Biochemist: An arginine projects from a helix of our target, ribonuclease VapC from Chloroflexales, offering a binder both a charged tip and a long stem to lean on.

The target sequence is: MRIYLDTCTLHRPLDDRTQLRIALEADAVLTLLTLCAQGTLTLVVSAVNAFETARNPRPQRALFVQAIMARAAEYIPLTDEIEARAQELERAGVKAIDALHWATAEAAGVDRFCTCDDRFYRKMKAVPGVTLKAVTPLELIQEVVPC

The starting minibinder, 94 residues long, is: GRKKSKKALKRAKVFQEFLRENPKYFNDSSDEEELLELIRKGIDYFKKNLPGFDDEQEEKFLKEVEDSPDPDYLVVILLDFMLDFLFDYGLDDQ

How do they meet?

Structural biologist: That arginine is R71, and it pairs with D80 and D84 on binder helix 4. Along that helix, L79, L83 and F87 cover a largely nonpolar target patch. Binder helix 1 runs past target Q38, T34 and D27, and the following loop reaches target R61. All structures and binding effects here are computed, not measured.

Biochemist: That design is our reference until a mutant beats it. What do the binder swaps A12Y and L79Q do?

Structural biologist: They are predicted to weaken binding. Binder A12 sits against target T34, and binder L79 against target L14 and F64. The mutant cannot be placed reliably, so I can only infer that tyrosine crowds the first spot or that polar glutamine suits the second poorly.

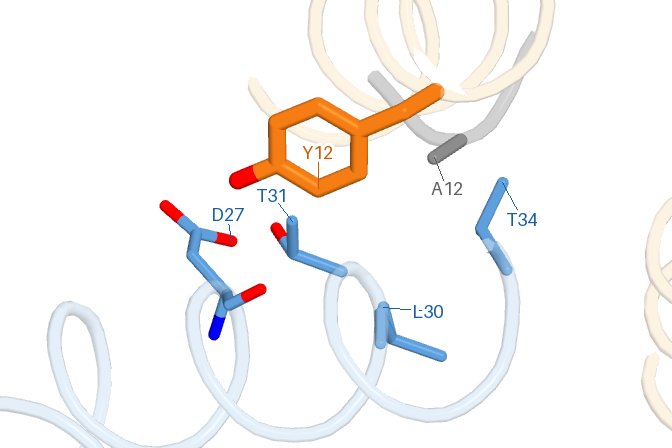
Binder swap A12Y is shown near target D27, L30, T31 and T34, with the old side chain gray, the new one orange and target residues blue. These views use one predicted model apiece and draw its polar contacts as dashes; only those that persist from model to model count as bonds in the text.

Biochemist: What about A8Q, A12T and L19M?

Structural biologist: This mutant ranks better and becomes the reference. Where the alanines only touch the target, binder Q8 hydrogen-bonds to target Q38, and binder T12 to target T34 while also meeting L30. Binder M19 rests on target P13, as leucine does. The added hydrogen bonds plausibly contribute, though no swap is isolated.

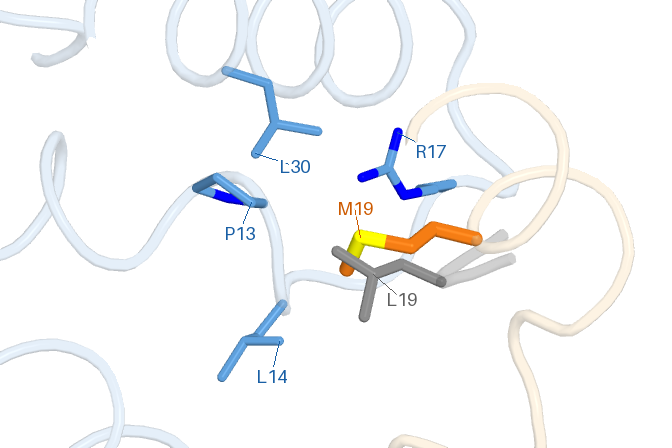
Binder swap L19M is shown with target P13, L14, R17 and L30.

Biochemist: And L9Y with Q16R?

Structural biologist: That pair is expected to reduce affinity sharply. Binder L9 only grazes the target, but Q16 lies against target L30 and hydrogen-bonds to T31 and the backbone of D27. The mutant has no dependable pose. Arginine may be too long to reproduce those bonds, or tyrosine too bulky.

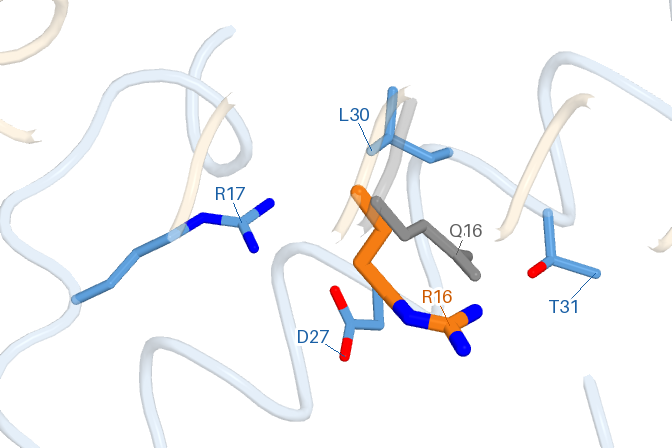
Binder swap Q16R is shown with target R17, D27, L30 and T31.

Biochemist: How do Q8R, R20F and D80A fare?

Structural biologist: They rank far worse. In the reference, binder Q8 bonds to target Q38, while binder R20 and D80 form salt bridges with target D27 and R71, respectively. The new contacts are uncertain, but neither phenylalanine nor alanine can pair with a charge, which probably matters.

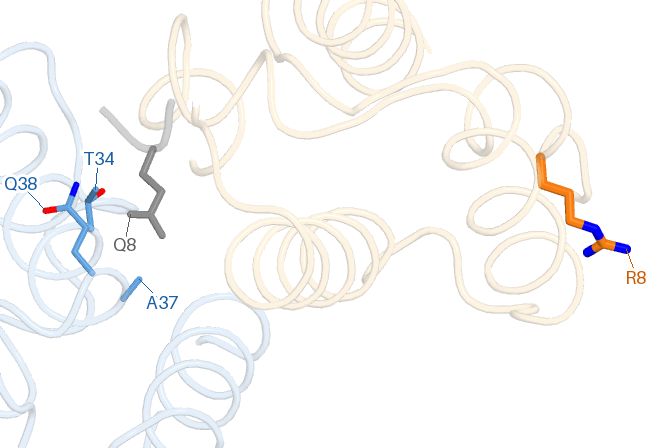
Binder swap Q8R is overlaid on the reference pose beside target T34, A37 and Q38.

Biochemist: What happens with N27Y, D28Q and F87L?

Structural biologist: Binding is predicted to weaken greatly. Binder N27 hardly reaches the target, but D28 pairs with target R58, and binder F87 lies against target A37 and R71. No convincing arrangement emerges for the mutant. Losing either the loop's negative charge or the aromatic ring could be responsible.

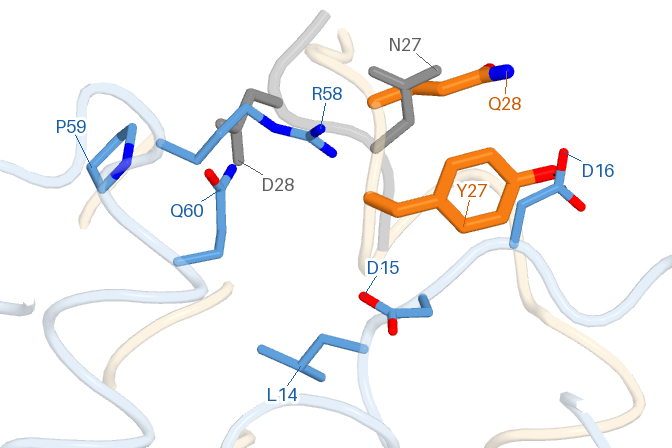
Binder swaps N27Y and D28Q are shown with target L14, D15, D16, R58, P59 and Q60.

Biochemist: And L83Y together with F87M?

Structural biologist: They are expected to hurt badly. Binder L83 nestles among target F64, A67, I68 and R71, with binder F87 alongside. The mutant's placement is unresolved. I suspect tyrosine overfills the leucine's space, while flexible methionine lacks the flat face that phenylalanine offers the target arginine.

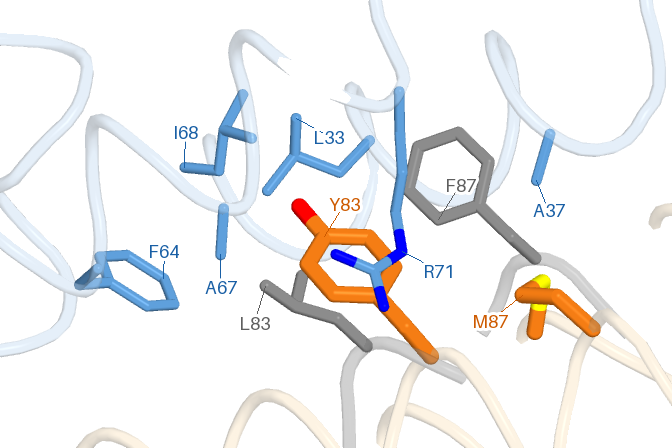
Binder swaps L83Y and F87M are overlaid on the reference pose with target L33, A37, F64, A67, I68 and R71.

Biochemist: What do P23S and E32K do?

Structural biologist: They are expected to enhance affinity, so both carry forward. Binder P23 has no lasting target contact, whereas S23 meets target R17. Binder position 32 stays off the interface. The backbone of binder N27 gains a hydrogen bond to target Q60, though binder T12 slips off target L30. Removing proline may let the end of helix 1 and its loop settle differently.

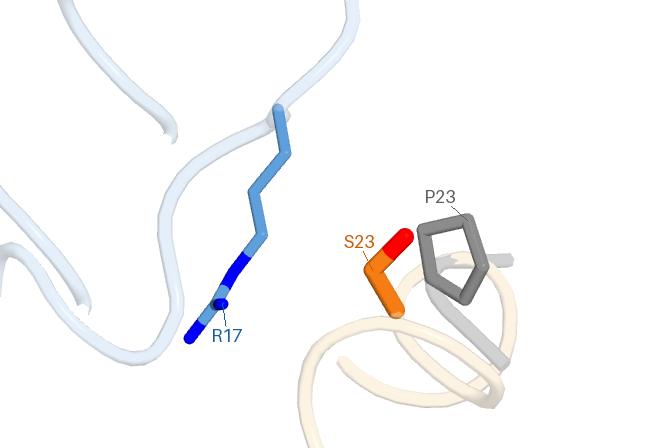
Binder swap P23S is shown beside target R17.

Biochemist: How about S5K, P71A and L86I?

Structural biologist: These are predicted to strengthen binding, giving a new reference. Binder S5 has no steady contact by now, but K5 lies along target Q38 and hydrogen-bonds to it through its own backbone. Binder I86 keeps leucine's contact with target T34, and binder position 71 has no steady partner either way. Binder T12 regains target L30, and binder Y89 reaches target R71. Lysine's longer reach is one plausible contributor.

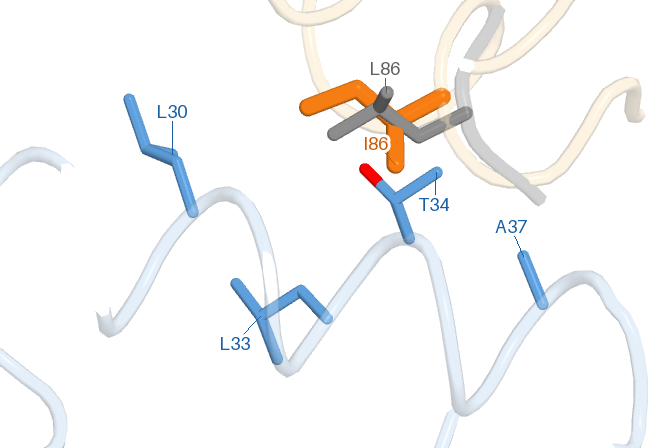
Binder swap L86I is shown with target L30, L33, T34 and A37.

Biochemist: What comes of G1S, L9M, L35A and Y73E?

Structural biologist: The set is expected to help, and all four are kept. Binder L9 merely brushes target T34 and Q38, while M9 settles onto T31 and T34, perhaps because an unbranched chain adapts more easily. The other swapped positions make no stable target contact. Elsewhere, binder D72 hydrogen-bonds to target Q60 and binder F87 gains target L33, while the recent contacts of binder N27 and Y89 disappear.

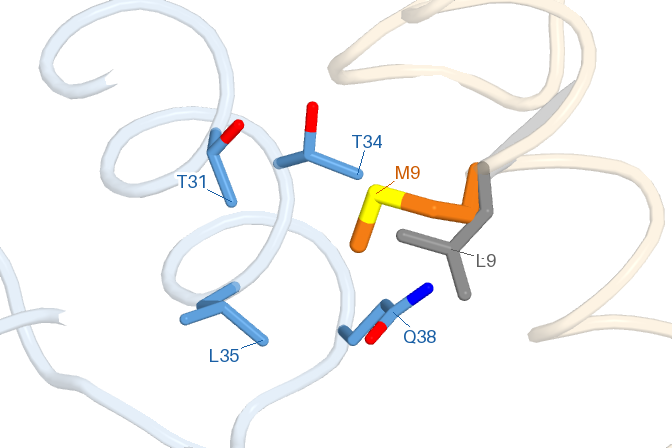
Binder swap L9M is shown with target T31, T34, L35 and Q38.

Biochemist: And K5Y, M9I, Q16L and F87N?

Structural biologist: That mutant ranks far worse. All four reference residues touch the target, and the mutant's pose is too uncertain to read. Leucine cannot make the side-chain hydrogen bonds of binder Q16, and asparagine seems a poor match for target L33 and A37, but the blame cannot be apportioned.

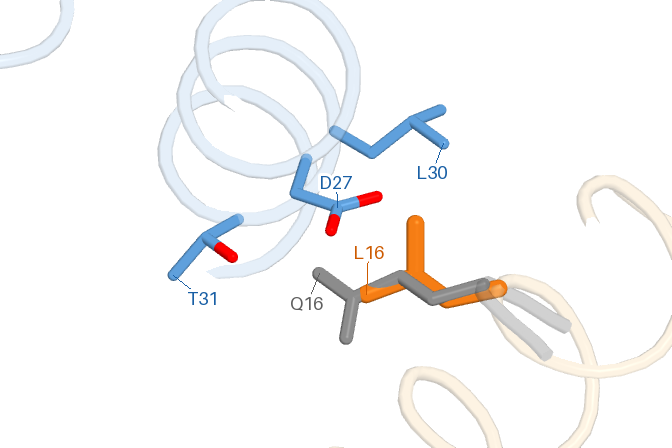
Binder swap Q16L is shown with target D27, L30 and T31.

Biochemist: What about S29Y with L79M?

Structural biologist: They are expected to reduce affinity. Binder M79 keeps leucine's contacts with target L14 and F64 and adds Q60, which binder Y29 now skims. In the binder's loop, N27 gains hydrogen bonds to target L14 and R61, but F26 loses target L14 and D28 loses its salt bridge to target R58. That trade may cost more than it returns.

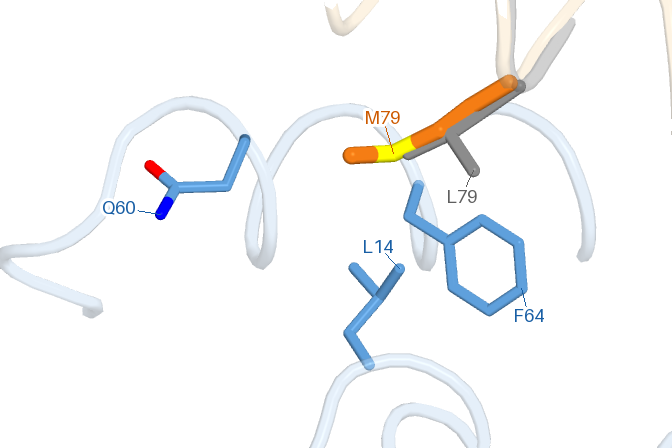
Binder swap L79M is shown with target L14, Q60 and F64.

Biochemist: How do F15I and P51I compare?

Structural biologist: They rank better and join the reference. Neither binder position holds a target contact before or after. Binder Y89 returns to target R71, but the contacts don't really explain this result.

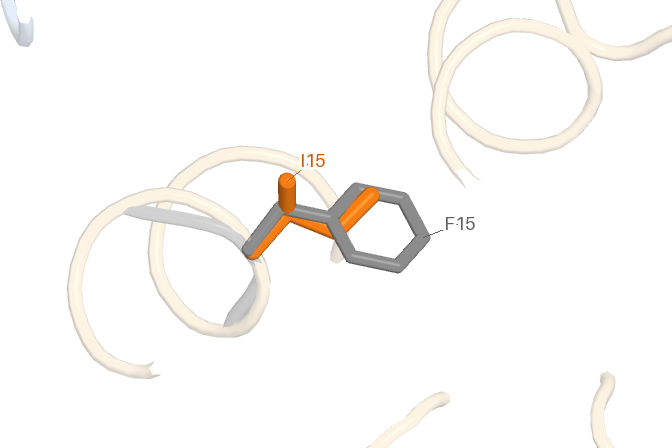
Binder swap F15I is shown with no target residue near enough to draw.

Biochemist: And L79G with D80E?

Structural biologist: Those swaps are predicted to weaken binding. Binder G79 loses target L14 and scarcely reaches F64. Binder E80 just brushes target A67, without aspartate's salt bridge and backbone hydrogen bond to R71. Binder D28 also lets go of target P59 and Q60. Glycine probably leaves a hydrophobic gap and may loosen the helix.

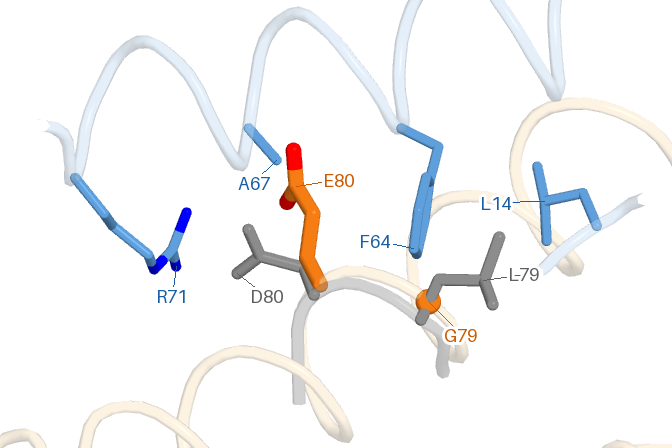
Binder swaps D80E and L79G are shown with target L14, F64, A67 and R71.

Biochemist: What do M9Q and F87L give?

Structural biologist: They are expected to hurt severely. Binder Q9 only grazes target T34 and Q38, giving up methionine's snug fit. Binder L87 retains target L33 and R71 but loses A37, which binder Y89 now touches. Binder D72, D80 and L83 each lose some contact too, suggesting that helix 4 sits less well, although either swap could contribute.

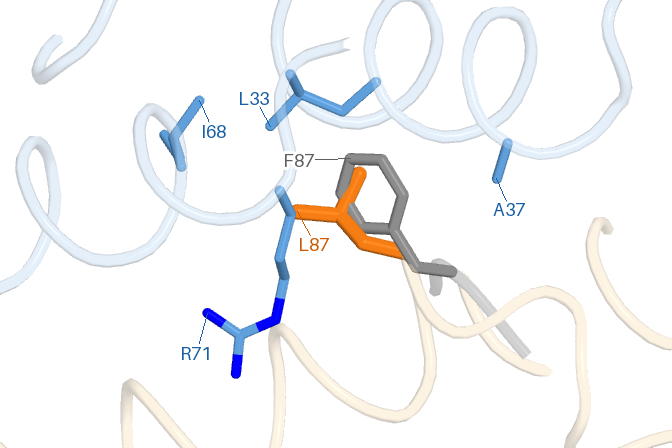
Binder swap F87L is shown with target L33, A37, I68 and R71.

Biochemist: And D31S, V76A and D80E?

Structural biologist: This mutant ranks about the same, so the reference stays. Binder position 31 remains off the interface, A76 keeps target L63 but loses Q60, and binder D28 again releases target P59 and Q60. Here binder E80 does form the salt bridge with target R71. Glutamate therefore seems tolerable, which points toward glycine as the likelier problem in the L79G mutant.

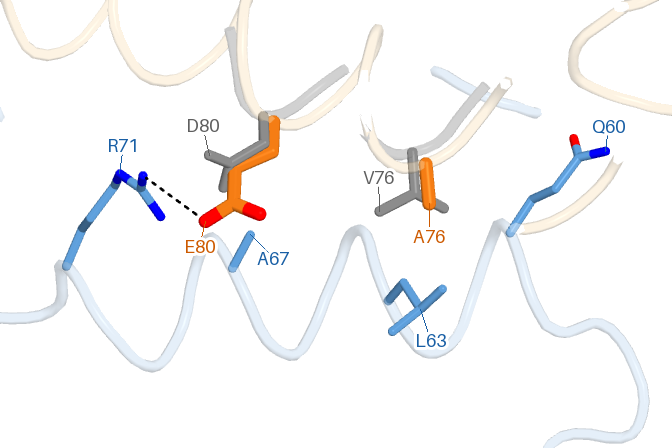
Binder swaps D80E and V76A are shown with target Q60, L63, A67 and R71.

Biochemist: Which design comes out best overall?

Structural biologist: The reference that gains F15I and P51I. It also carries G1S, S5K, A8Q, L9M, A12T, L19M, P23S, E32K, L35A, P71A, Y73E and L86I. It ranks far better than the start, with a confidently predicted interface.

Its sequence is: SRKKKKKQMKRTKVIQEFMRENSKYFNDSSDKEEALELIRKGIDYFKKNLIGFDDEQEEKFLKEVEDSPDADELVVILLDFMLDFIFDYGLDDQ

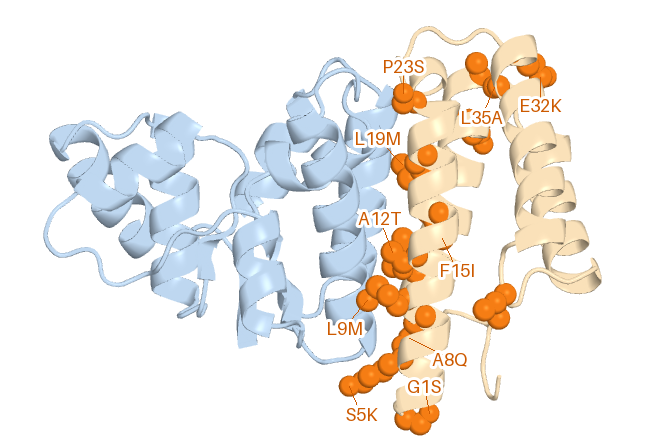
The whole final complex is shown with the target pale blue, the binder pale orange and side chains that differ from the start as orange spheres.

Biochemist: So what does this target want from a binder?

Structural biologist: The swaps come in groups, so individual preferences are inferences. On binder helix 4, the predictions favor leucines at 79 and 83 against the target's F64 patch, phenylalanine at 87 against target L33, A37 and R71, and acidic side chains at 80 and 84 to pair with that arginine.

On binder helix 1, they favor K5 at target Q38, M9 over target T31 and T34, a small hydrogen-bonding threonine at 12, and glutamine at 16 for target T31 and the D27 backbone. Binder R20 and, in the loop, D28 supply opposite charges for target D27 and R58.

They disfavor removing those charges, putting tyrosine at binder positions 9, 12 or 83, and making position 79 polar or tiny. Above all, they favor keeping binder Q16 and F87, since every mutant that replaces either ranks far worse.